# Substitutions in a minibinder against ATP synthase subunit delta

The target was subunit delta of the ATP synthase from Protochlamydia. Its site was a largely helical surface of hydrophobic side chains mixed with charged ones.

Target sequence: MIAKGVSLRYSKALVDIATNPEQIKSHLLALEEFVGILETIPKLKELLFDPHLSTLTKKSILQRLFKDRLDETILNFLFVLIEKNRFKYIVDIRKEYHRLAKKRLGILEVRLLTAVSVSDIPQEKVRIKLQKTYQKEVEIQNVVNPDIVGGMILIMDHQIFDNSVKKRLAKLKVSLLTAKV

Starting 75-residue minibinder: MSPRHRRRVEEGETALNVHIVWVELLKLFKKKAKKAAKGGSPAAIRNYRNYKRMYKREKKRLKRAKKAQKAFAAQ

Computed backbone of the complex, before any changes:
């Protein structure tokens, strides 16, 4: 409960700092890069999560490692998280920020579950149909699950207020399955 | 070992750990720059050479720093 509320608040604050879509894209890439580095270099995570190191020390570490190598807004955002003792939520903040940023950009992310990998041409057909249906830019991630018995499954960000969207998706799913060409 | 000496040893170990992270980060940047340089861009090749040079230099400096820290901690 508390972790989700905190993560949402900081993620919304970061989205609201951006004044145009290009800034949202830049901040998203930088935040994703930073979290990826944390997961690739465990000793960095150990230093930044160490409760015995002062906030001044942790900010100094970030400055020395990332000055001029990470987006300045993202670096300052990390400083705020350290000062407020919220850095422990950085992975959850990145997850929420990704969702909010894509929503602000008008991008619908769709997972396409199939038994085998799908090439670019069939994926493009699905993307175009979804874009026409939802009137949004669509990004598709093909996820291979060999347990799927024929056809494909579309998984979308489920919004409680998108019941008409579910009906349109169900019609699309049926059309794709019956066409089987 | 006195409390003051122990605290200074711990501070030195923290600085050494930061240096270790820096060398690992340079290794990551070098690998990414190497992949980008395969496209043949002169700017990408220069960027790769810069990270390669920085990585080699800082790796040598880290080796010396580890030796110095070990000697200090043994006092």

The site included hydrophobic target residues I37, I41, L44, L47, L53, I61, L65 and F66, and charged E33, K43, R64 and R69. The binder met it with helix 1. All structures and outcomes here were computed, and none was measured experimentally.

Each trial was compared with the template, the best design up to that point. Residues are the binder's unless marked as the target's, and substitutions lay in helix 1 unless stated otherwise.

## 1. E10R and A71R

Neither E10 nor A71, in helix 2, touched the target consistently. Predicted binding was essentially unchanged, and the template was kept. Neither arginine found a lasting partner on the target.

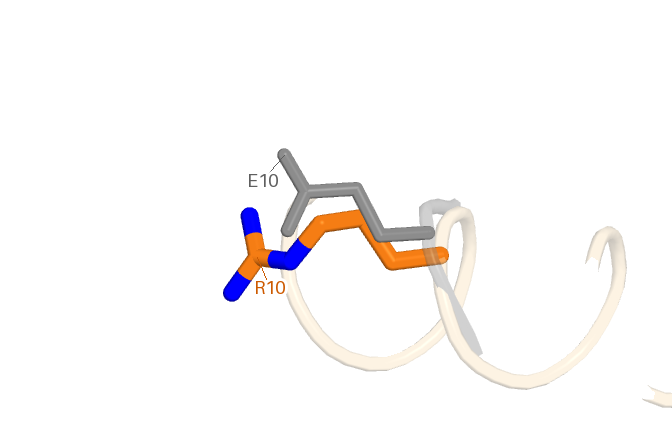
E10R, with no target residue near enough to draw; close-ups show old side chains in gray, new ones in orange and target residues in blue. Each close-up shows one of several predicted models, with close polar atoms joined by dashes; the discussion ignores those that don't recur across predictions.

## 2. N17G and K32R

N17 rested against target K43 and L47, while K32 formed a salt bridge with target E33. The pair weakened predicted binding. R32 preserved the bridge, but G17 only grazed its neighbors. Lost packing or glycine's flexibility may have contributed, although neither substitution was isolated.

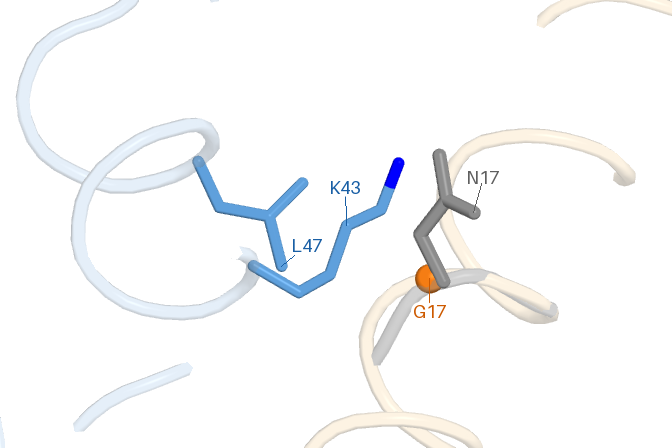
N17G beside target K43 and L47.

## 3. N17W and V18A

N17 contacted target K43 and L47, and V18 met target I61. Predicted binding was far weaker. The variant could not be placed reliably on the target, so crowding by tryptophan and loss of valine's packing remained conjectures.

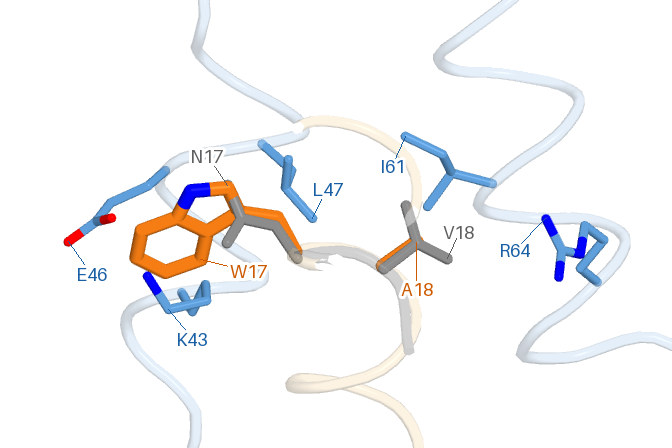
N17W and V18A overlaid on the template's pose, near target K43, E46, L47, I61 and R64.

## 4. T14I and N17G

T14 lay against target loop residue L53, and N17 against target K43 and L47. Predicted binding strengthened, and the variant became the template. I14 retained the loop contact, G17 had little contact, and V18 additionally reached target L65. Isoleucine plausibly suited a leucine neighbor better than polar threonine did, and glycine may have let the helix settle closer, but their contributions were not separable.

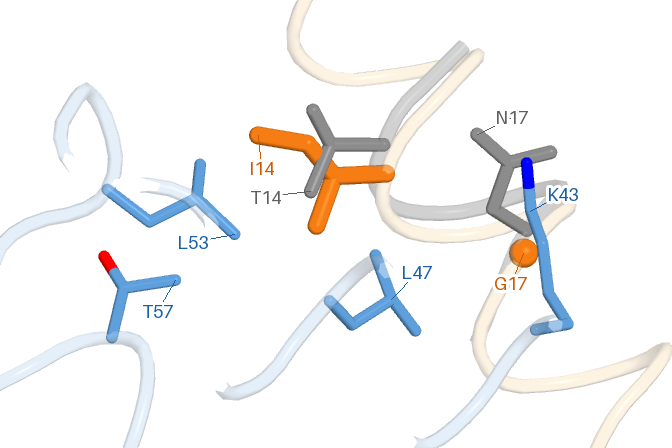
T14I and N17G with target K43, L47, L53 and T57.

## 5. F29W and Y51I

F29 leaned on target R69, whereas Y51, in helix 2, had no persistent target contact. Predicted binding was stronger, and both substitutions were carried forward. W29 still met target R69, and I51 stayed off the interface. The broader indole ring may have offered arginine more surface, though an indirect effect of I51 was also possible.

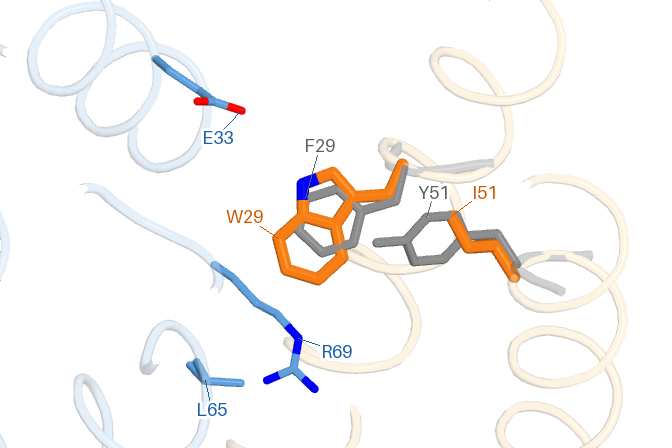
F29W and Y51I with target E33, L65 and R69.

## 6. E24Y and L28A

E24 touched target I41, and L28 covered target T40 and I41. The result was much weaker predicted binding. Y24 kept its partner, but A28 lost both, and W22 lost target R69. Alanine was probably too short to replace leucine's packing, although tyrosine may have shared the cost.

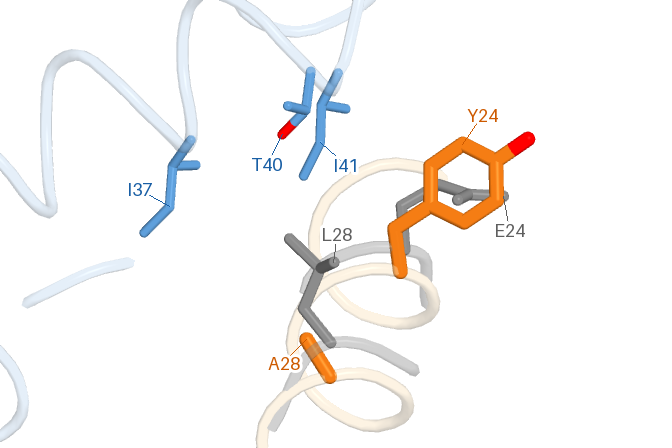
E24Y and L28A near target I37, T40 and I41.

## 7. E10R

E10 had no regular partner on the target. Arginine alone gave stronger predicted binding and entered the template. R10 also lacked a stable contact, so the contacts explained neither this gain nor its absence in trial 1, where the template differed and A71R was present.

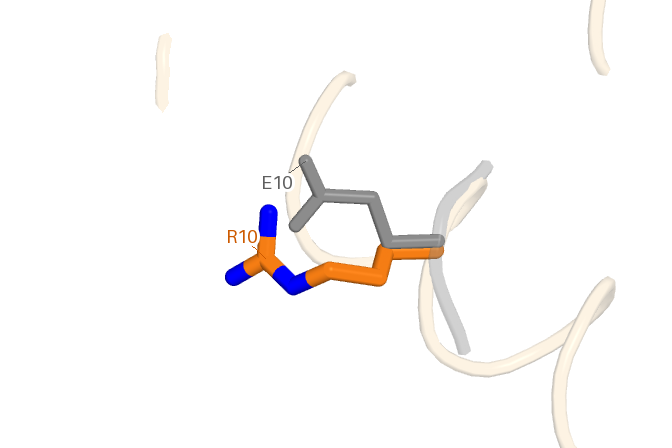
E10R, with no target residue within drawing distance.

## 8. V21W and W22Q

V21 sat among target I41, K43, L44 and L65, and W22 lay against target L65 and R69. Predicted binding weakened sharply. W21 added target L47, while Q22 kept only target L65. Contacts appeared at V18, W29 and I51 but disappeared at I14, I20 and E24. This suggested a shifted helix, perhaps from excess bulk at 21, the missing ring at 22, or both.

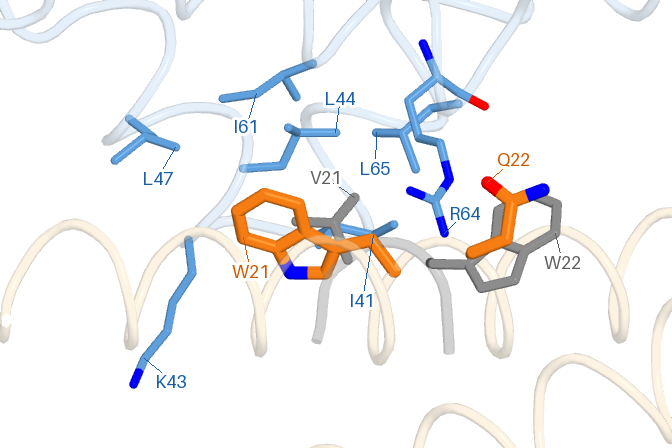
V21W and W22Q among target I41, K43, L44, L47 and L65.

## 9. W22K

W22 spanned target L65 and R69. This single substitution made predicted binding far weaker. K22 merely brushed target L65. The indole had probably supplied a broad packing surface that lysine could not, and a positive charge near target R69 may have added repulsion.

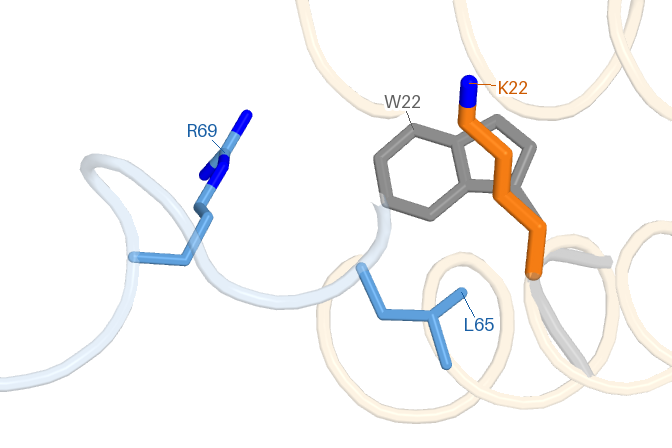
W22K beside target L65 and R69.

## 10. R10Y

R10 made no sustained target contact. With tyrosine, predicted binding stayed about level, so the template retained arginine. Y10 skimmed target D50, H52 and L53, apparently too lightly to give an advantage.

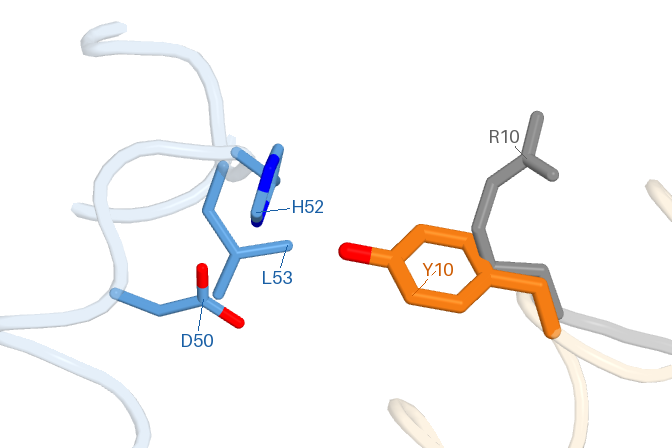
R10Y near target D50, H52 and L53.

## 11. I20E

In the template, I20 packed against target K43. Glutamate weakened predicted binding. E20 hardly reached that lysine and formed no salt bridge, while W22 lost target R69. Packing along lysine's hydrocarbon stem seemed more useful here than offering an opposite charge.

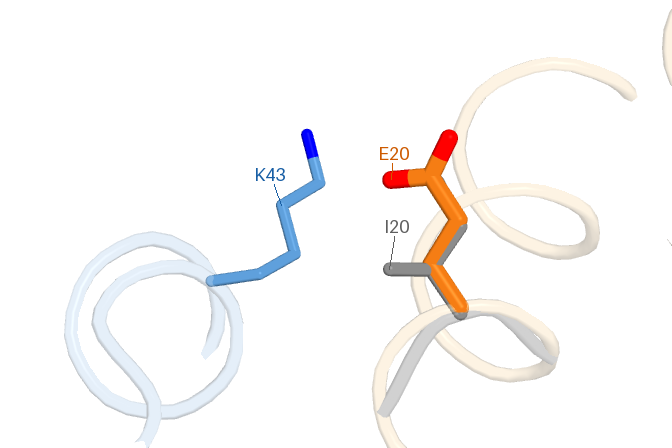
I20E beside target K43.

## 12. E24A and L28R

Both original residues touched target I41, and L28 also met target T40. Predicted binding changed little, and the template stood. A24 kept its contact. R28 formed a salt bridge with target E33, packed against target I37 and hydrogen-bonded to target T40. These interactions may have compensated for leucine's lost packing.

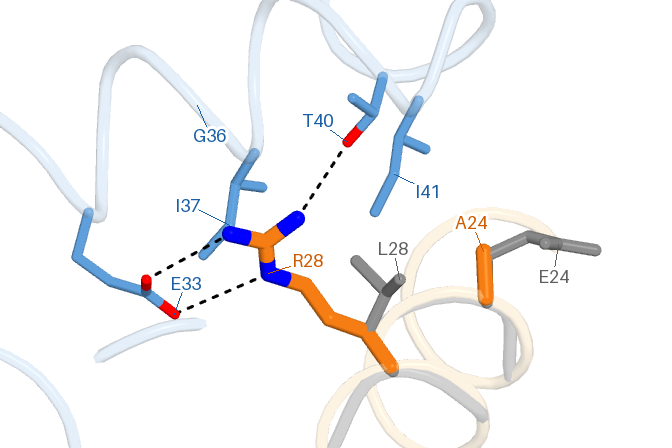
E24A and L28R with target E33, I37, T40 and I41.

## 13. G17N and K32I

G17 made only glancing contact with target K43 and L47, as did K32 with target E33. Predicted binding became much weaker. N17 regained its packing, but I32 had no steady partner, and I20, W22 and L28 lost target K43, R69 and T40, respectively. Asparagine may have displaced the helix, and removing a positive charge near target E33 may also have mattered.

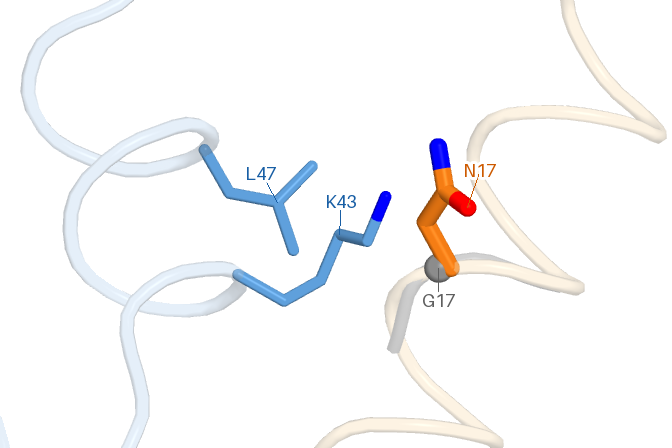
G17N beside target K43 and L47.

## 14. W22V and L25F

W22 contacted target L65 and R69, while L25 nestled among target I37, I41, L65 and F66. Far weaker predicted binding followed. V22 met only target R64, F25 added target R69, and V18 and V21 each lost a partner. Losing tryptophan was a likely cause given trial 9, leaving phenylalanine's own effect uncertain.

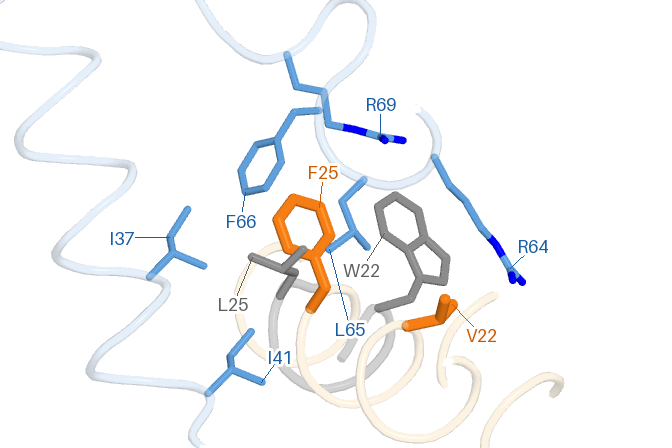
W22V and L25F among target I37, I41, R64, L65, F66 and R69.

## 15. I20L and L28Y

I20 rested on target K43, and L28 on target T40 and I41. Together the substitutions greatly weakened predicted binding. No dependable pose emerged, so contacts could not explain the result.

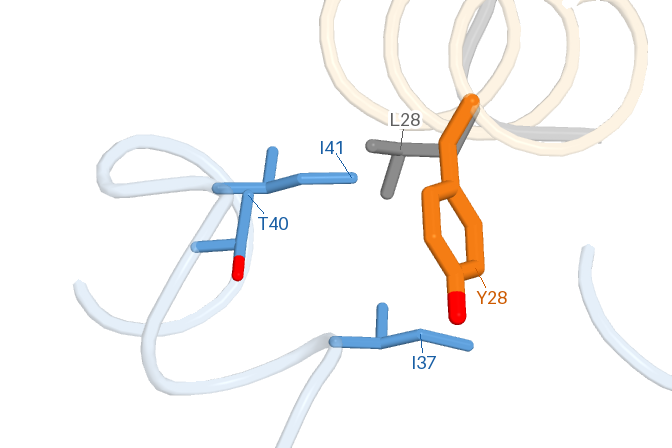
L28Y overlaid on the template's pose, near target I37, T40 and I41.

## 16. K32R and A68R

K32 lightly touched target E33, and A68, in helix 2, had no consistent target contact. Predicted binding was comparable, and neither substitution was kept. R32 formed a salt bridge with target E33, while R68 remained unengaged. A bridge at the interface's edge may have gained little over contact with water.

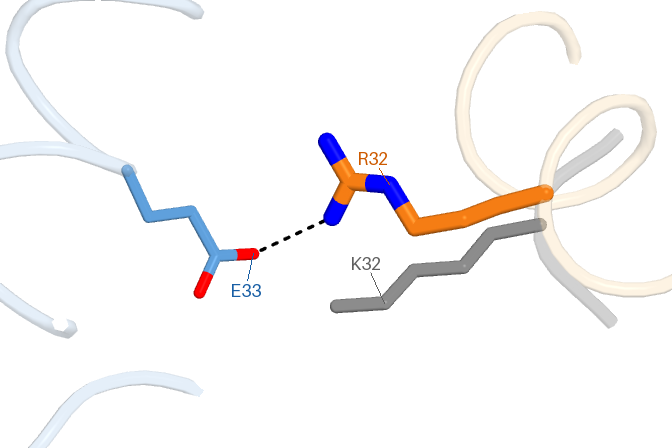
K32R beside target E33.

## 17. G17N and W29Y

G17 grazed target K43 and L47, and W29 lay against target R69. Predicted binding was much weaker. Y29 kept its partner and N17 packed against both neighbors, but V18 lost target L65 and I20 lost target K43. The latter loss echoed trial 13, suggesting that asparagine disturbed nearby packing, although tyrosine's smaller ring could also have contributed.

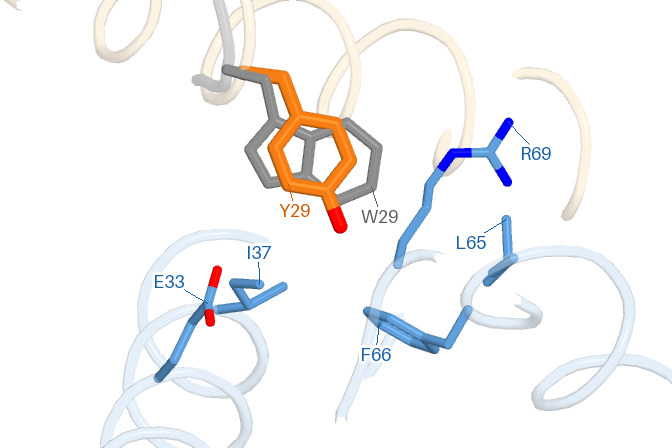
W29Y with target E33, I37, L65, F66 and R69.

## 18. V21L and L28F

V21 contacted target I41, K43, L44 and L65, and L28 met target T40 and I41. Enlarging both left predicted binding far weaker. Each lost target I41, although F28 gained target E33 and I37, and W29 gained target F66. I14, V18 and I20 also lost contacts, suggesting that the added bulk unseated that end of the helix.

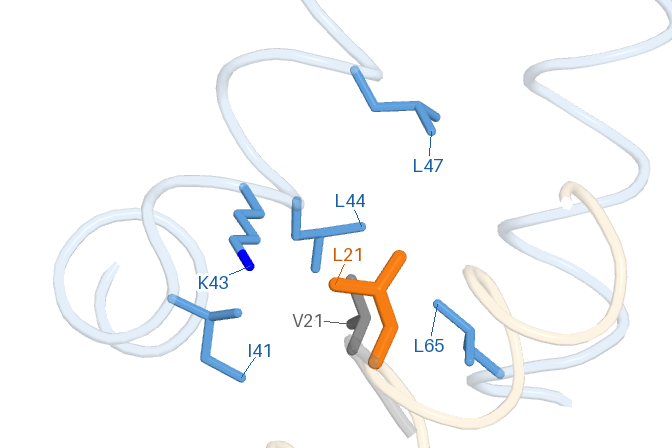
V21L among target I41, K43, L44, L47 and L65.

## The final design and the target's preferences

The best design came from trial 7 and carried E10R, T14I, N17G, F29W and Y51I. Its predicted binding was far stronger than the starting design's, and its interface was modelled with confidence.

Final sequence: MSPRHRRRVREGEIALGVHIVWVELLKLWKKKAKKAAKGGSPAAIRNYRNIKRMYKREKKRLKRAKKAQKAFAAQ

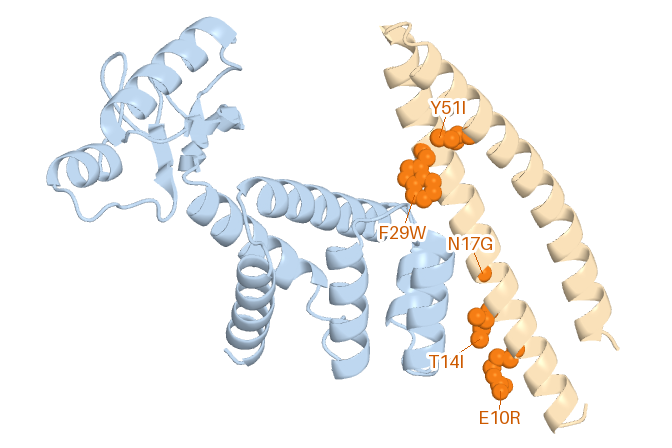
The final complex, with the target in pale blue, the binder in pale orange and side chains that differ from the start as orange spheres.

The predictions favored a mostly hydrophobic face on helix 1. Aliphatic I14, V18, V21, L25 and L28 covered the target's nonpolar residues, while I20 lay along target K43. W22 and W29 presented broad rings to target R69, with the clearest evidence for W22. Glycine at 17 was favored in the company of I14, though never tested alone. Arginine or tyrosine served at 10, and alanine at 24 was tolerated alongside arginine at 28.

The predictions disfavored lysine at 22 and glutamate at 20. Paired substitutions also argued against enlarging V21, restoring N17, or placing alanine or an aromatic residue at 28. Added salt bridges to target E33 brought no net predicted gain, and new contacts at one position generally failed to offset packing lost along the rest of the helix.